# Substitutions in a minibinder against Meloidogyne major sperm protein

Target, the major sperm protein of Meloidogyne: MPTHQLNTSITSVNFFKSAASTIAMAVQVDPPSVQLPAGGGNVALKLINAGLEQRFAYKLRSSNNEHYRVNPVFGFVEPNSAATITVDRLPGPPKADDRLEICFTTVPPDAADARALFPPGSSGDFKLDVPVAAT

Starting binder, 85 residues: NALRRRRRKLKRLLRKMERKLERLERQLEEAREAGDPPDSPRSMELRRKIRALKEKMFEVQDEIGYLSMMIDPTGELGAYDDDDQ

The two are predicted to dock like this:
């Protein structure tokens, strides 16, 4: 949302920047951090792909599989679009230092299975961290 | 059930790593209580070890999540049958 509302920039103005930094900054997560009641709750994470051409696959990793359910764990986010991930907190003790990690990779145009793009241990081409706390 | 057995082994490994983390965090607190500056060689090495262990624990958690998806492919990451209890 930030760049789309403020600027109707000329499309040719920053080819150099588009090649390097725009690709790296094309994907955002909203909210950037999560706080939930320790006794339970949920929140939606919105993965926003502000890029115009590049499709990404994503995988979620969690520091605490015991107390958080995340759905879907794998998926795609299309150019100029968003995807929604649900995070549910199960009852448990308060904890302030958990995190989710969203791994991304660029995908071939004909890819249909995001899980296949993330072999075990793979972290993709880039990552976003989402701090998670339960109070 | 080979997948559930492997997940159970990883959960046991994770508990061992949690205990090691507690010991390292205790050692760092003891250094702070003894007056060590935050940038002392001992404090910096302990923080390095803690950071490395937390990253390894995260990878173990990731494998547990992956196995859980293979066991129950509903697309949820998190709570499932308790293999240990």
């Amino acid at each position: 949302m930030p760049t789309h509302q403020l600027n109707t920039s000329i499309t040719s103005v920053n080819f150099f920047k588009s090649a390097a930094s725009t690709i790296a900054m094309a994907v955002q997560v909203d909210p950037p951090s999560v706080q939930l009641p320790a006794g339970g709750g949920n929140v939606a994470l919105k993965l926003i792909n502000a890029g115009l051409e590049q499709r990404f696959a994503y995988k979620l990793r969690s520091s605490n599989n015991e107390h958080y359910r995340v759905n879907p764990v794998f998926g795609f986010v299309e150019p100029n679009s968003a995807a929604t991930i649900t995070v549910d907190r199960l009852p448990g003790p308060p904890k302030a230092d958990d995190r989710l990690e969203i791994c991304f990779t660029t995908v071939p145009p004909d890819a249909a299975d995001a899980r296949a793009l993330f072999p075990p241990g793979s972290s993709g081409d880039f990552k976003l961290d989402v701090p998670v706390a339960a109070t | 059930n080979a997948l559930r057995r492997r997940r159970r082994k990883l959960k046991r490994l994770l508990r061992k790593m949690e205990r090691k983390l507690e010991r390292l965090e205790r050692q760092l607190e003891e250094a702070r209580e003894a007056g060590d500056p935050p940038d002392s060689p001992r404090s910096m090495e302990l923080r390095r070890k803690i950071r490395a262990l937390k990253e390894k624990m995260f990878e173990v958690q990731d494998e547990i999540g992956y196995l859980s998806m293979m066991i129950d492919p509903t697309g949820e990451l998190g709570a499932y049958d308790d293999d240990d209890q």

The site covers target strand residues Lys59, Arg61, Val70, Asn71, Phe74, Arg99 and Glu101, loop residues Ser63 to Asn65, Val73, Asp97, Pro120 and Gly121, and helical Arg115. The binder meets it with helix 2 and the loop that follows.

All structures and binding effects here are computed, and none is measured. Each variant is built on and compared with the parent sequence, the best design up to that point.

## The contact face of helix 2

The first variant changes lysine 54 to alanine in helix 2, where the lysine only grazes target Asp97. Predicted affinity falls sharply, and the binder cannot be placed with confidence. So light a contact hardly explains the loss, though attraction between the opposite charges may contribute.

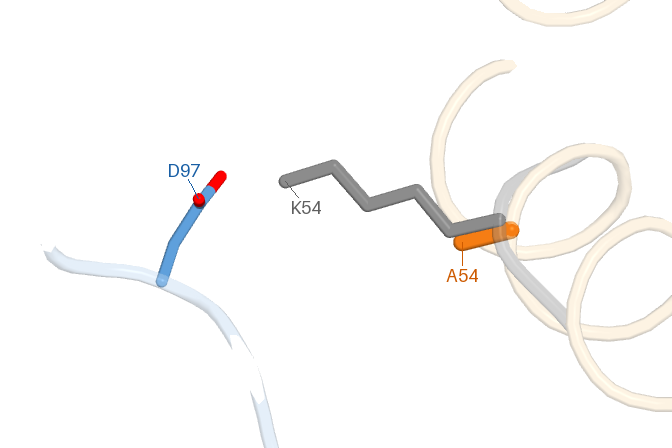
Lysine 54 to alanine, overlaid on the parent pose near target Asp97, with the old side chain gray, the new one orange and target residues blue. In every panel, a dashed line is a polar contact in that particular model; the discussion ignores those that don't recur across predictions.

Further along the helix, aspartate 62 to threonine replaces a residue that forms salt bridges with target Lys59 and Arg61 and rests against the latter. The substitution is predicted to be severely damaging. No reliable pose emerges. Branched threonine may fit this helical position poorly, and this parent may lack another acid placed to pair with Lys59.

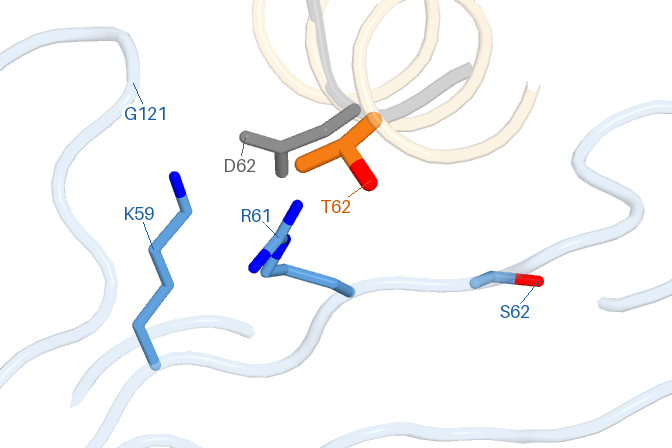
Aspartate 62 to threonine, overlaid on the parent pose beside target Lys59 and Arg61.

The next variant combines aspartate 62 to arginine, at the same salt bridges, with tyrosine 66 to phenylalanine, where the ring lies on target Pro120. It underperforms in silico, and its pose is uncertain. An arginine facing basic target residues could be repelled, but its effect cannot be separated from the loss of the tyrosine hydroxyl.

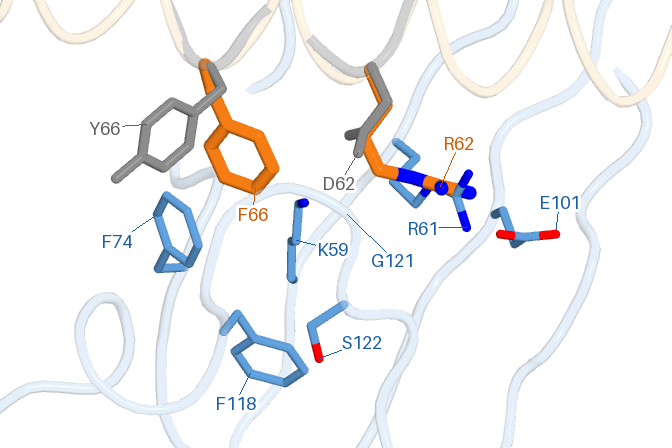
Aspartate 62 to arginine and tyrosine 66 to phenylalanine, overlaid on the parent pose near target Lys59, Arg61 and Phe74.

Tyrosine 66 to leucine, again opposite target Pro120, comes with alanine 79 to valine, a loop position that brushes target Arg69. The pair is computed to be unfavorable. With no dependable pose, it is unclear which of the new hydrophobic side chains is responsible.

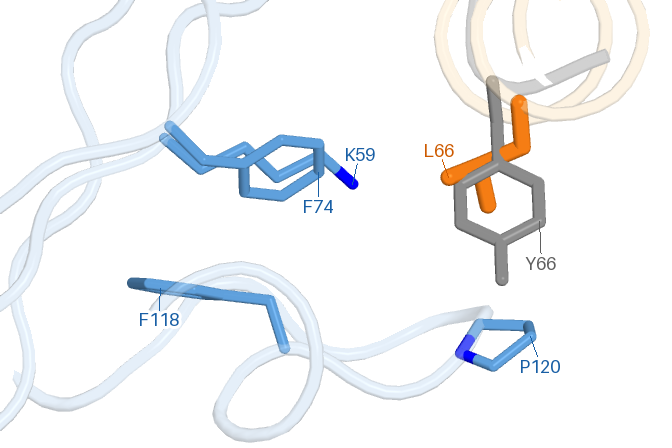
Tyrosine 66 to leucine, with target Lys59, Phe74, Phe118 and Pro120.

## From the helix into the loop

Methionine 69 to glutamine alters a residue late in helix 2 that lies against target Val73 and Arg115. This substitution is predicted to boost binding, and the variant becomes the parent sequence. Gln69 touches target Val73 and Phe74, while binder Glu76 gains contact with target Arg69. A polar tip plausibly suits a spot where hydrophobic residues border an arginine.

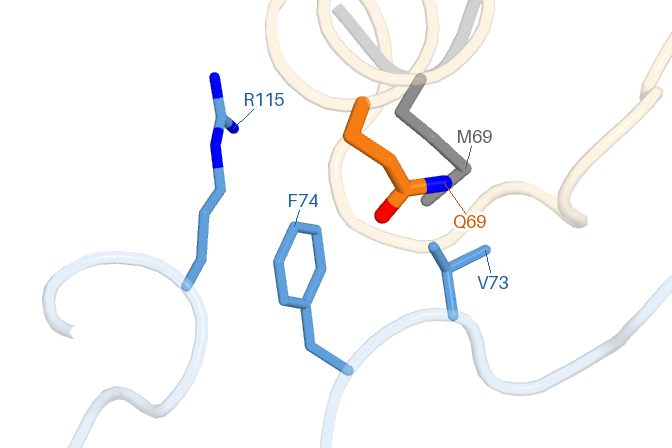
Methionine 69 to glutamine, with target Val73, Phe74 and Arg115.

Phenylalanine 58 to serine removes a helix 2 ring nestled among target Arg61, Ser62, Ser63, Arg99 and Glu101. The variant underperforms badly in silico and has no trustworthy pose. Serine is probably far too small to cover the surface these side chains offer to a flat ring.

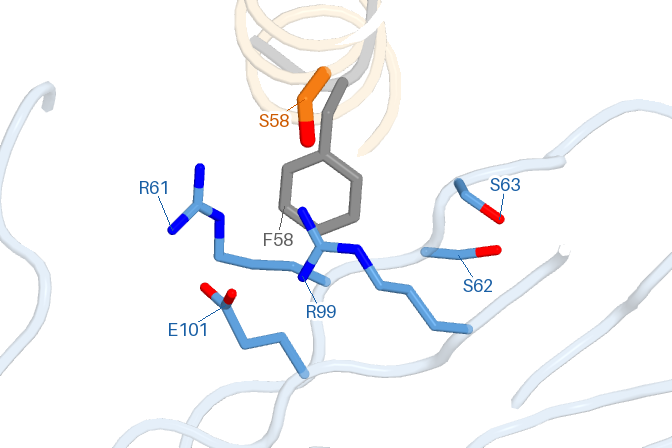
Phenylalanine 58 to serine, overlaid on the parent pose among target Arg61, Ser63, Arg99 and Glu101.

Phenylalanine 58 to tyrosine, at the same site, is joined by glutamate 76 to methionine and leucine 77 to tryptophan in the loop. Binder Glu76 touches target Arg69 and Asn71, close to the like charge of target Asp88. Binder Leu77 sits against target Leu60, Arg61, Ser62, Val70 and Val73, and its backbone hydrogen-bonds to that of Val70. Predicted affinity falls steeply, and the pose is unresolved. The hydroxyl or the bulky tryptophan might crowd a snug site, but no substitution is isolated.

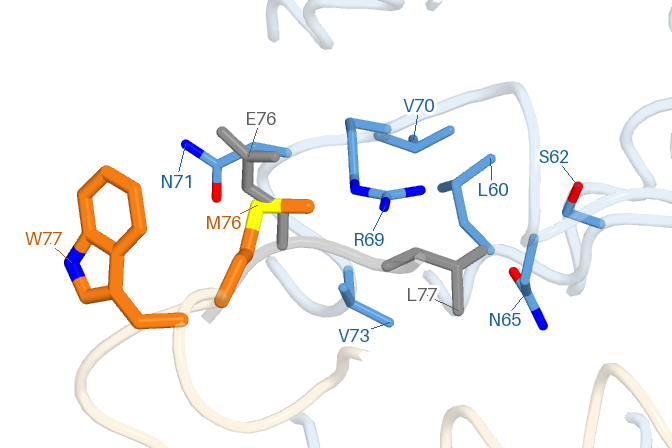
Leucine 77 to tryptophan and glutamate 76 to methionine, overlaid on the parent pose near target Leu60, Arg69, Val70, Asn71 and Val73.

Another variant combines glutamine 61 to glutamate, tyrosine 66 to aspartate and glutamate 76 to tyrosine. In the parent, Gln61 hydrogen-bonds to target Ser63 and Asn65, Tyr66 rests on target Pro120, and Glu76 touches target Arg69 and Asn71. The combination outperforms the parent in silico, and all three substitutions carry forward.

Binder Glu61 retains hydrogen bonds to target Asn65. Binder Asp66 still touches target Pro120, and adds a salt bridge to Lys59 and a hydrogen bond to the Gly121 backbone. Binder Tyr76 lies along target Arg69, Val70 and Asn71, and the backbone of binder Pro73 bonds to target Arg115. Both the new charge pair and the removal of an acid near target Asp88 could help, though their shares are unknown.

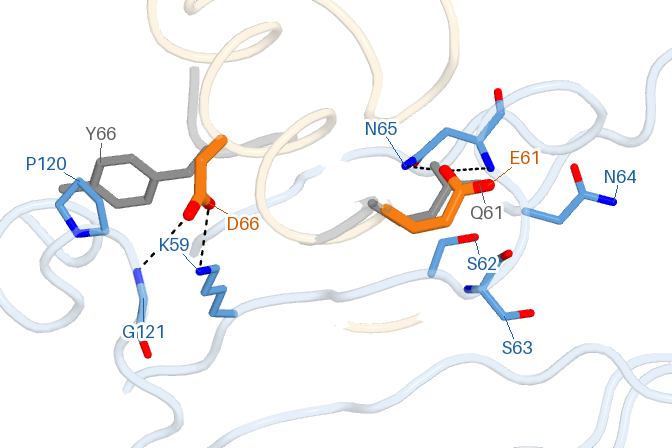
Glutamine 61 to glutamate and tyrosine 66 to aspartate, with target Lys59, Ser63, Asn65, Pro120 and Gly121.

## Along helix 2 and its polar partners

Arginine 47 to glutamine changes an earlier helix 2 residue with no lasting target contact. It is predicted to be tolerated, leaving binding about the same, and the parent is kept. Glutamine also stays clear of the target, which likely explains the indifference.

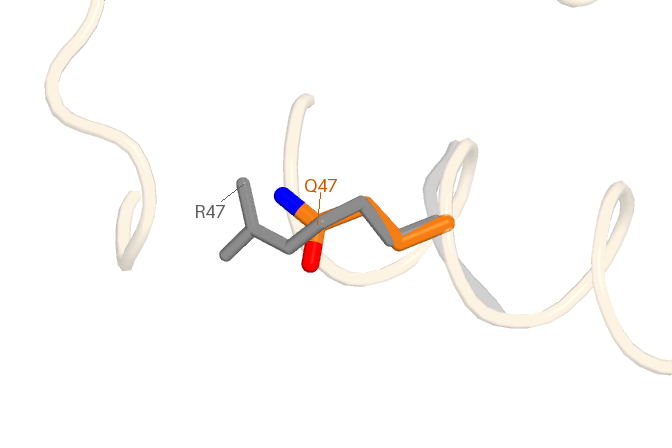
Arginine 47 to glutamine, with no target residue near enough to draw.

Lysine 54 to histidine, glutamate 61 to alanine and glycine 75 to glutamine are tried together. In this parent Lys54 forms a salt bridge with target Asp97, Glu61 hydrogen-bonds to target Asn65, and the loop's Gly75 skims target Val73. The set is predicted to diminish binding greatly.

Binder His54 touches and hydrogen-bonds to target Asp97 but forms no salt bridge. Binder Ala61 keeps its backbone bond to target Asn65 without the side-chain bond, Gln75 still only skims target Val73, and binder Tyr76 loses target Val70. The weakened polar pairings are plausible causes, although replacing a flexible loop glycine could also matter.

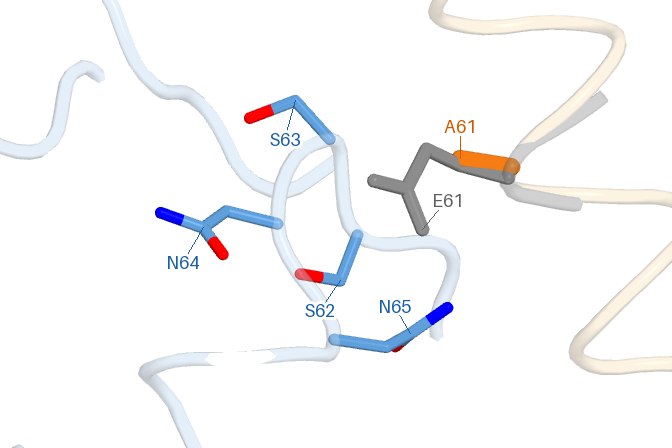
Glutamate 61 to alanine, with target Ser62, Ser63, Asn64 and Asn65.

Phenylalanine 58 to valine puts a compact hydrophobic residue in place of the ring between target Arg61, Ser63, Arg99 and Glu101. It is computed to be highly unfavorable, and no convincing pose is found. Taken with the serine variant, this suggests that the site needs the size and shape of the ring, beyond hydrophobicity alone.

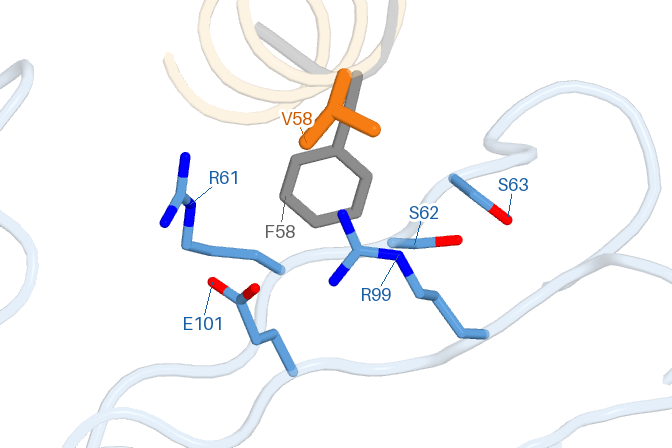
Phenylalanine 58 to valine, overlaid on the parent pose among target Arg61, Ser63, Arg99 and Glu101.

Aspartate 62 to alanine is paired with glutamine 69 to glutamate. Binder Asp62 makes salt bridges to target Lys59 and Arg61, while Gln69 now touches target Val73 and hydrogen-bonds to Arg115. Predicted affinity rises, and this variant takes over as the parent sequence.

Binder Ala62 still rests on target Arg61, and Glu69 contacts target Phe74 and forms a salt bridge with Arg115. Binder Glu61 settles against target Asn64 and Asn65, and the backbones of binder Gly75 and target Val73 hydrogen-bond. The contacts of binder Pro73 with target Arg115 and of binder Tyr76 with target Val70 lapse.

Neither substitution is tested alone. Unlike the earlier threonine, alanine is small and suits a helix, and it enters a binder whose Asp66 already pairs with target Lys59. The acid at 62 may therefore be dispensable here.

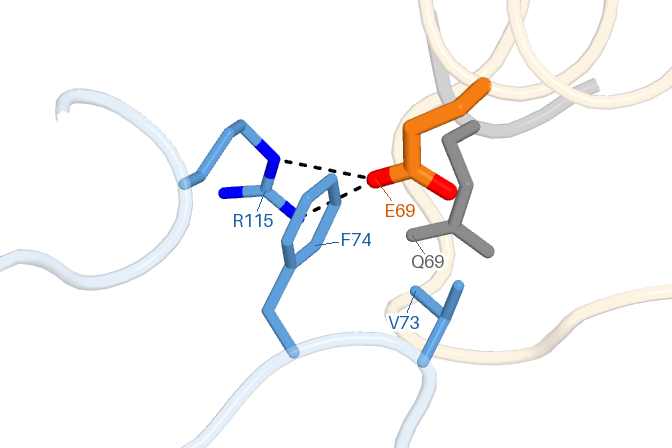
Glutamine 69 to glutamate, with target Val73, Phe74 and Arg115.

The following variant restores three starting residues: alanine 62 to aspartate, aspartate 66 to tyrosine and tyrosine 76 to glutamate. Their parent contacts are, respectively, target Arg61, target Lys59 with the Gly121 backbone, and target Asn71. The reversion is predicted to be very damaging.

The pose shifts. Binder Asp62 regains its salt bridges, but Tyr66 only rests on target Pro120 and Glu76 finds no steady partner. Binder Glu69 loses its salt bridge to target Arg115, and Glu61 sits less closely against the target loop. The restored charge pairs apparently cannot offset these losses.

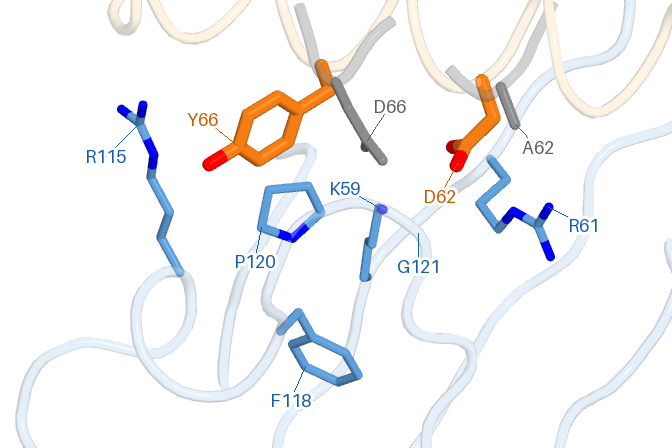
Aspartate 66 to tyrosine and alanine 62 to aspartate, with target Lys59, Arg61, Arg115 and Pro120.

## The Asn65 loop and the Lys59 to Arg115 edge

Glutamate 61 to leucine replaces a residue that lies along target Ser63, Asn64 and Asn65 and hydrogen-bonds to both the backbone and side chain of Asn65. Predicted affinity falls by a wide margin. Binder Leu61 touches only target Ser63, and binder Tyr80 leaves target Arg69, although binder Glu55 gains a salt bridge to target Arg99. The likely cause is that leucine's side chain cannot accept hydrogen bonds from this polar loop.

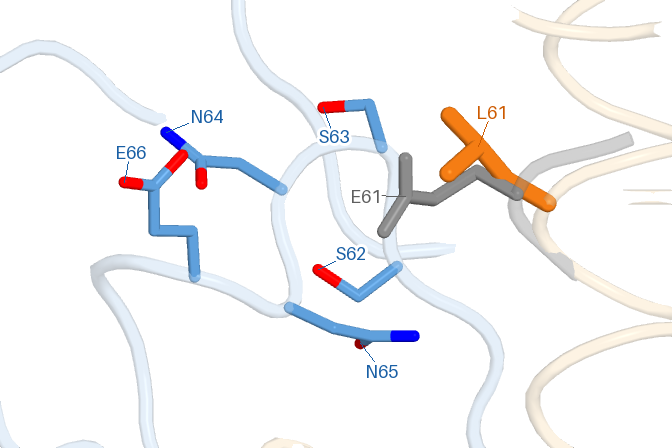
Glutamate 61 to leucine, with target Ser63, Asn64 and Asn65.

Aspartate 66 to glutamate lengthens the acid bound to target Lys59 and Gly121. It comes with glycine 78 to asparagine, a loop residue in marginal contact with target Asn65, Tyr68 and Arg69. The variant underperforms in silico.

Binder Glu66 keeps both polar links, Asn78 hydrogen-bonds to target Arg69, and binder Ala79 and Tyr80 gain some contact with the target's Asn65 loop. However, binder Leu77 loses target Leu60 and Arg61, and Ala79 loses its backbone bond to target Asn65. A disturbed binder loop may be the cost, though either substitution could cause it.

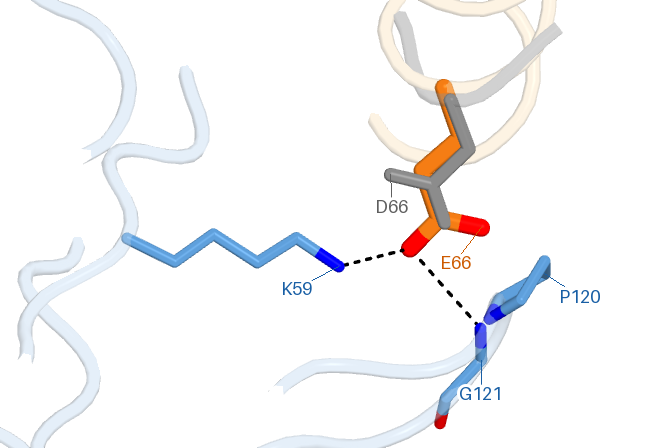
Aspartate 66 to glutamate, with target Lys59, Pro120 and Gly121.

Glutamate 61 to arginine reverses the charge of the residue hydrogen-bonded to target Asn65. This is predicted to diminish binding severely. Binder Arg61 makes only glancing contact with target Ser63 and Asn65. Binder Glu69 loses target Phe74 and binder Glu59 nears the like charge of target Glu101, while binder Glu55 pairs with target Arg99. Arginine is long and donates hydrogen bonds, so it probably cannot stand in for an acceptor.

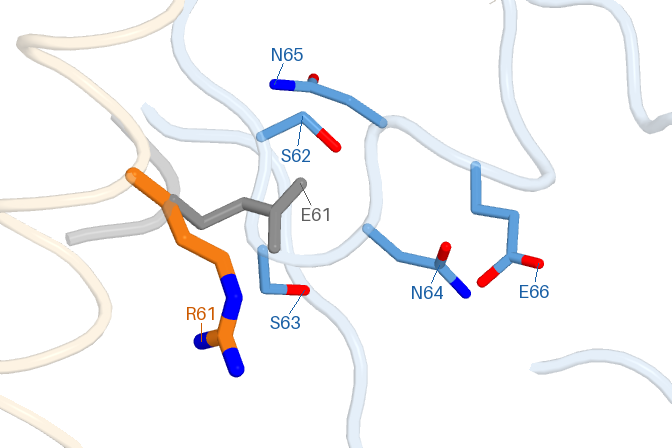
Glutamate 61 to arginine, with target Ser63, Asn64 and Asn65.

Proline 73 to leucine changes a binder loop residue at the fringe of target Arg115. It is computed to be unfavorable. Leucine remains just as peripheral, and binder Glu69 gains contact with target Val73. Yet binder Gly75 loses its backbone bond to that valine, and binder Leu77 loses target Leu60 and Arg61. Proline's rigidity may help set the loop's shape.

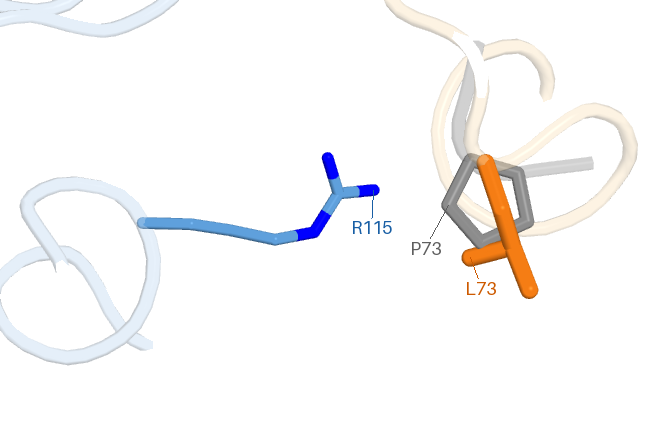
Proline 73 to leucine, with target Arg115.

Aspartate 66 to phenylalanine puts a ring where the acid binds target Lys59 and the Gly121 backbone. The variant falls far behind its parent in silico. Binder Phe66 rests on target Pro120, while binder Met70 loses that contact. Binder Glu69 loses target Phe74 and binder Ala79 loses its bond to target Asn65, though binder Glu55 pairs with target Arg99. This isolated substitution suggests that the acid's polar links are worth more here than a ring on the proline.

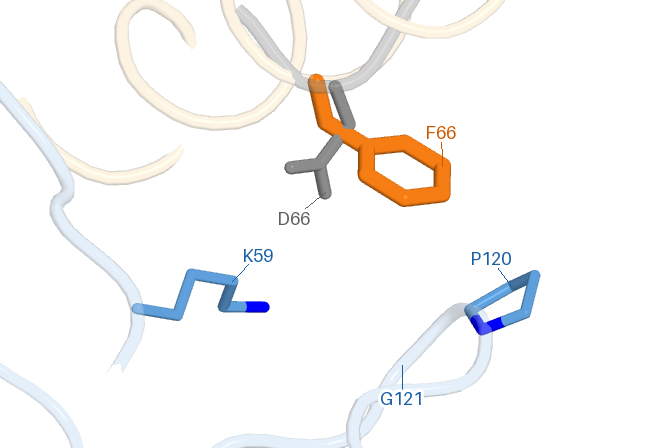
Aspartate 66 to phenylalanine, with target Lys59, Pro120 and Gly121.

## The whole interface

The best design is the variant that introduced Ala62 and Glu69: NALRRRRRKLKRLLRKMERKLERLERQLEEAREAGDPPDSPRSMELRRKIRALKEKMFEVEAEIGDLSEMIDPTGYLGAYDDDDQ

It differs from the start by glutamine 61 to glutamate, aspartate 62 to alanine, tyrosine 66 to aspartate, methionine 69 to glutamate and glutamate 76 to tyrosine. It far outperforms the starting binder in silico, and its interface is modelled with confidence.

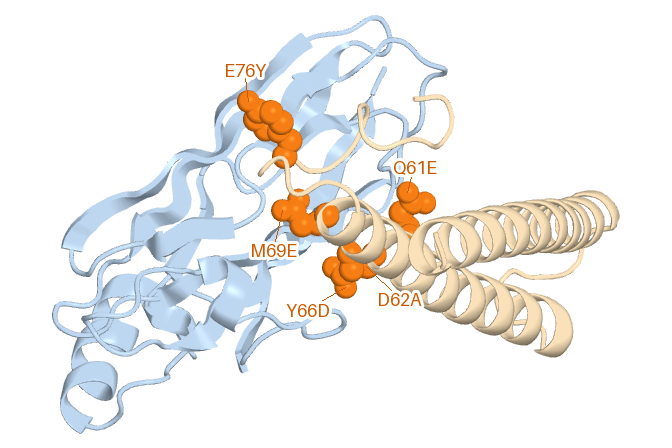
The final complex, with the target pale blue, the binder pale orange and side chains that differ from the start as orange spheres.

## What the target wants

The predictions favor a phenylalanine at binder position 58, among target Arg61, Arg99 and Glu101, and a hydrogen-bond acceptor such as glutamate at 61, facing target Asn65. They favor acids spaced along helix 2 to meet the target's basic residues: Glu59 for Arg61, Asp66 for Lys59 and Glu69 for Arg115. With those present, a small alanine suits position 62. Binder Lys54 supplies the opposite charge for target Asp97.

In the binder loop, the predictions favor keeping Pro73, along with an arrangement that seats Leu77 between target Leu60, Val70 and Val73, rests Tyr76 on target Asn71 and preserves the backbone hydrogen bonds of Gly75, Leu77 and Ala79. Evidence for the individual loop side chains other than Pro73 comes from combined substitutions and is less certain.

The predictions argue against shrinking Phe58, trimming Lys54 to alanine, placing leucine or arginine at 61 or threonine at 62, trading Asp66 for an aromatic ring, and making loop substitutions that unseat Leu77.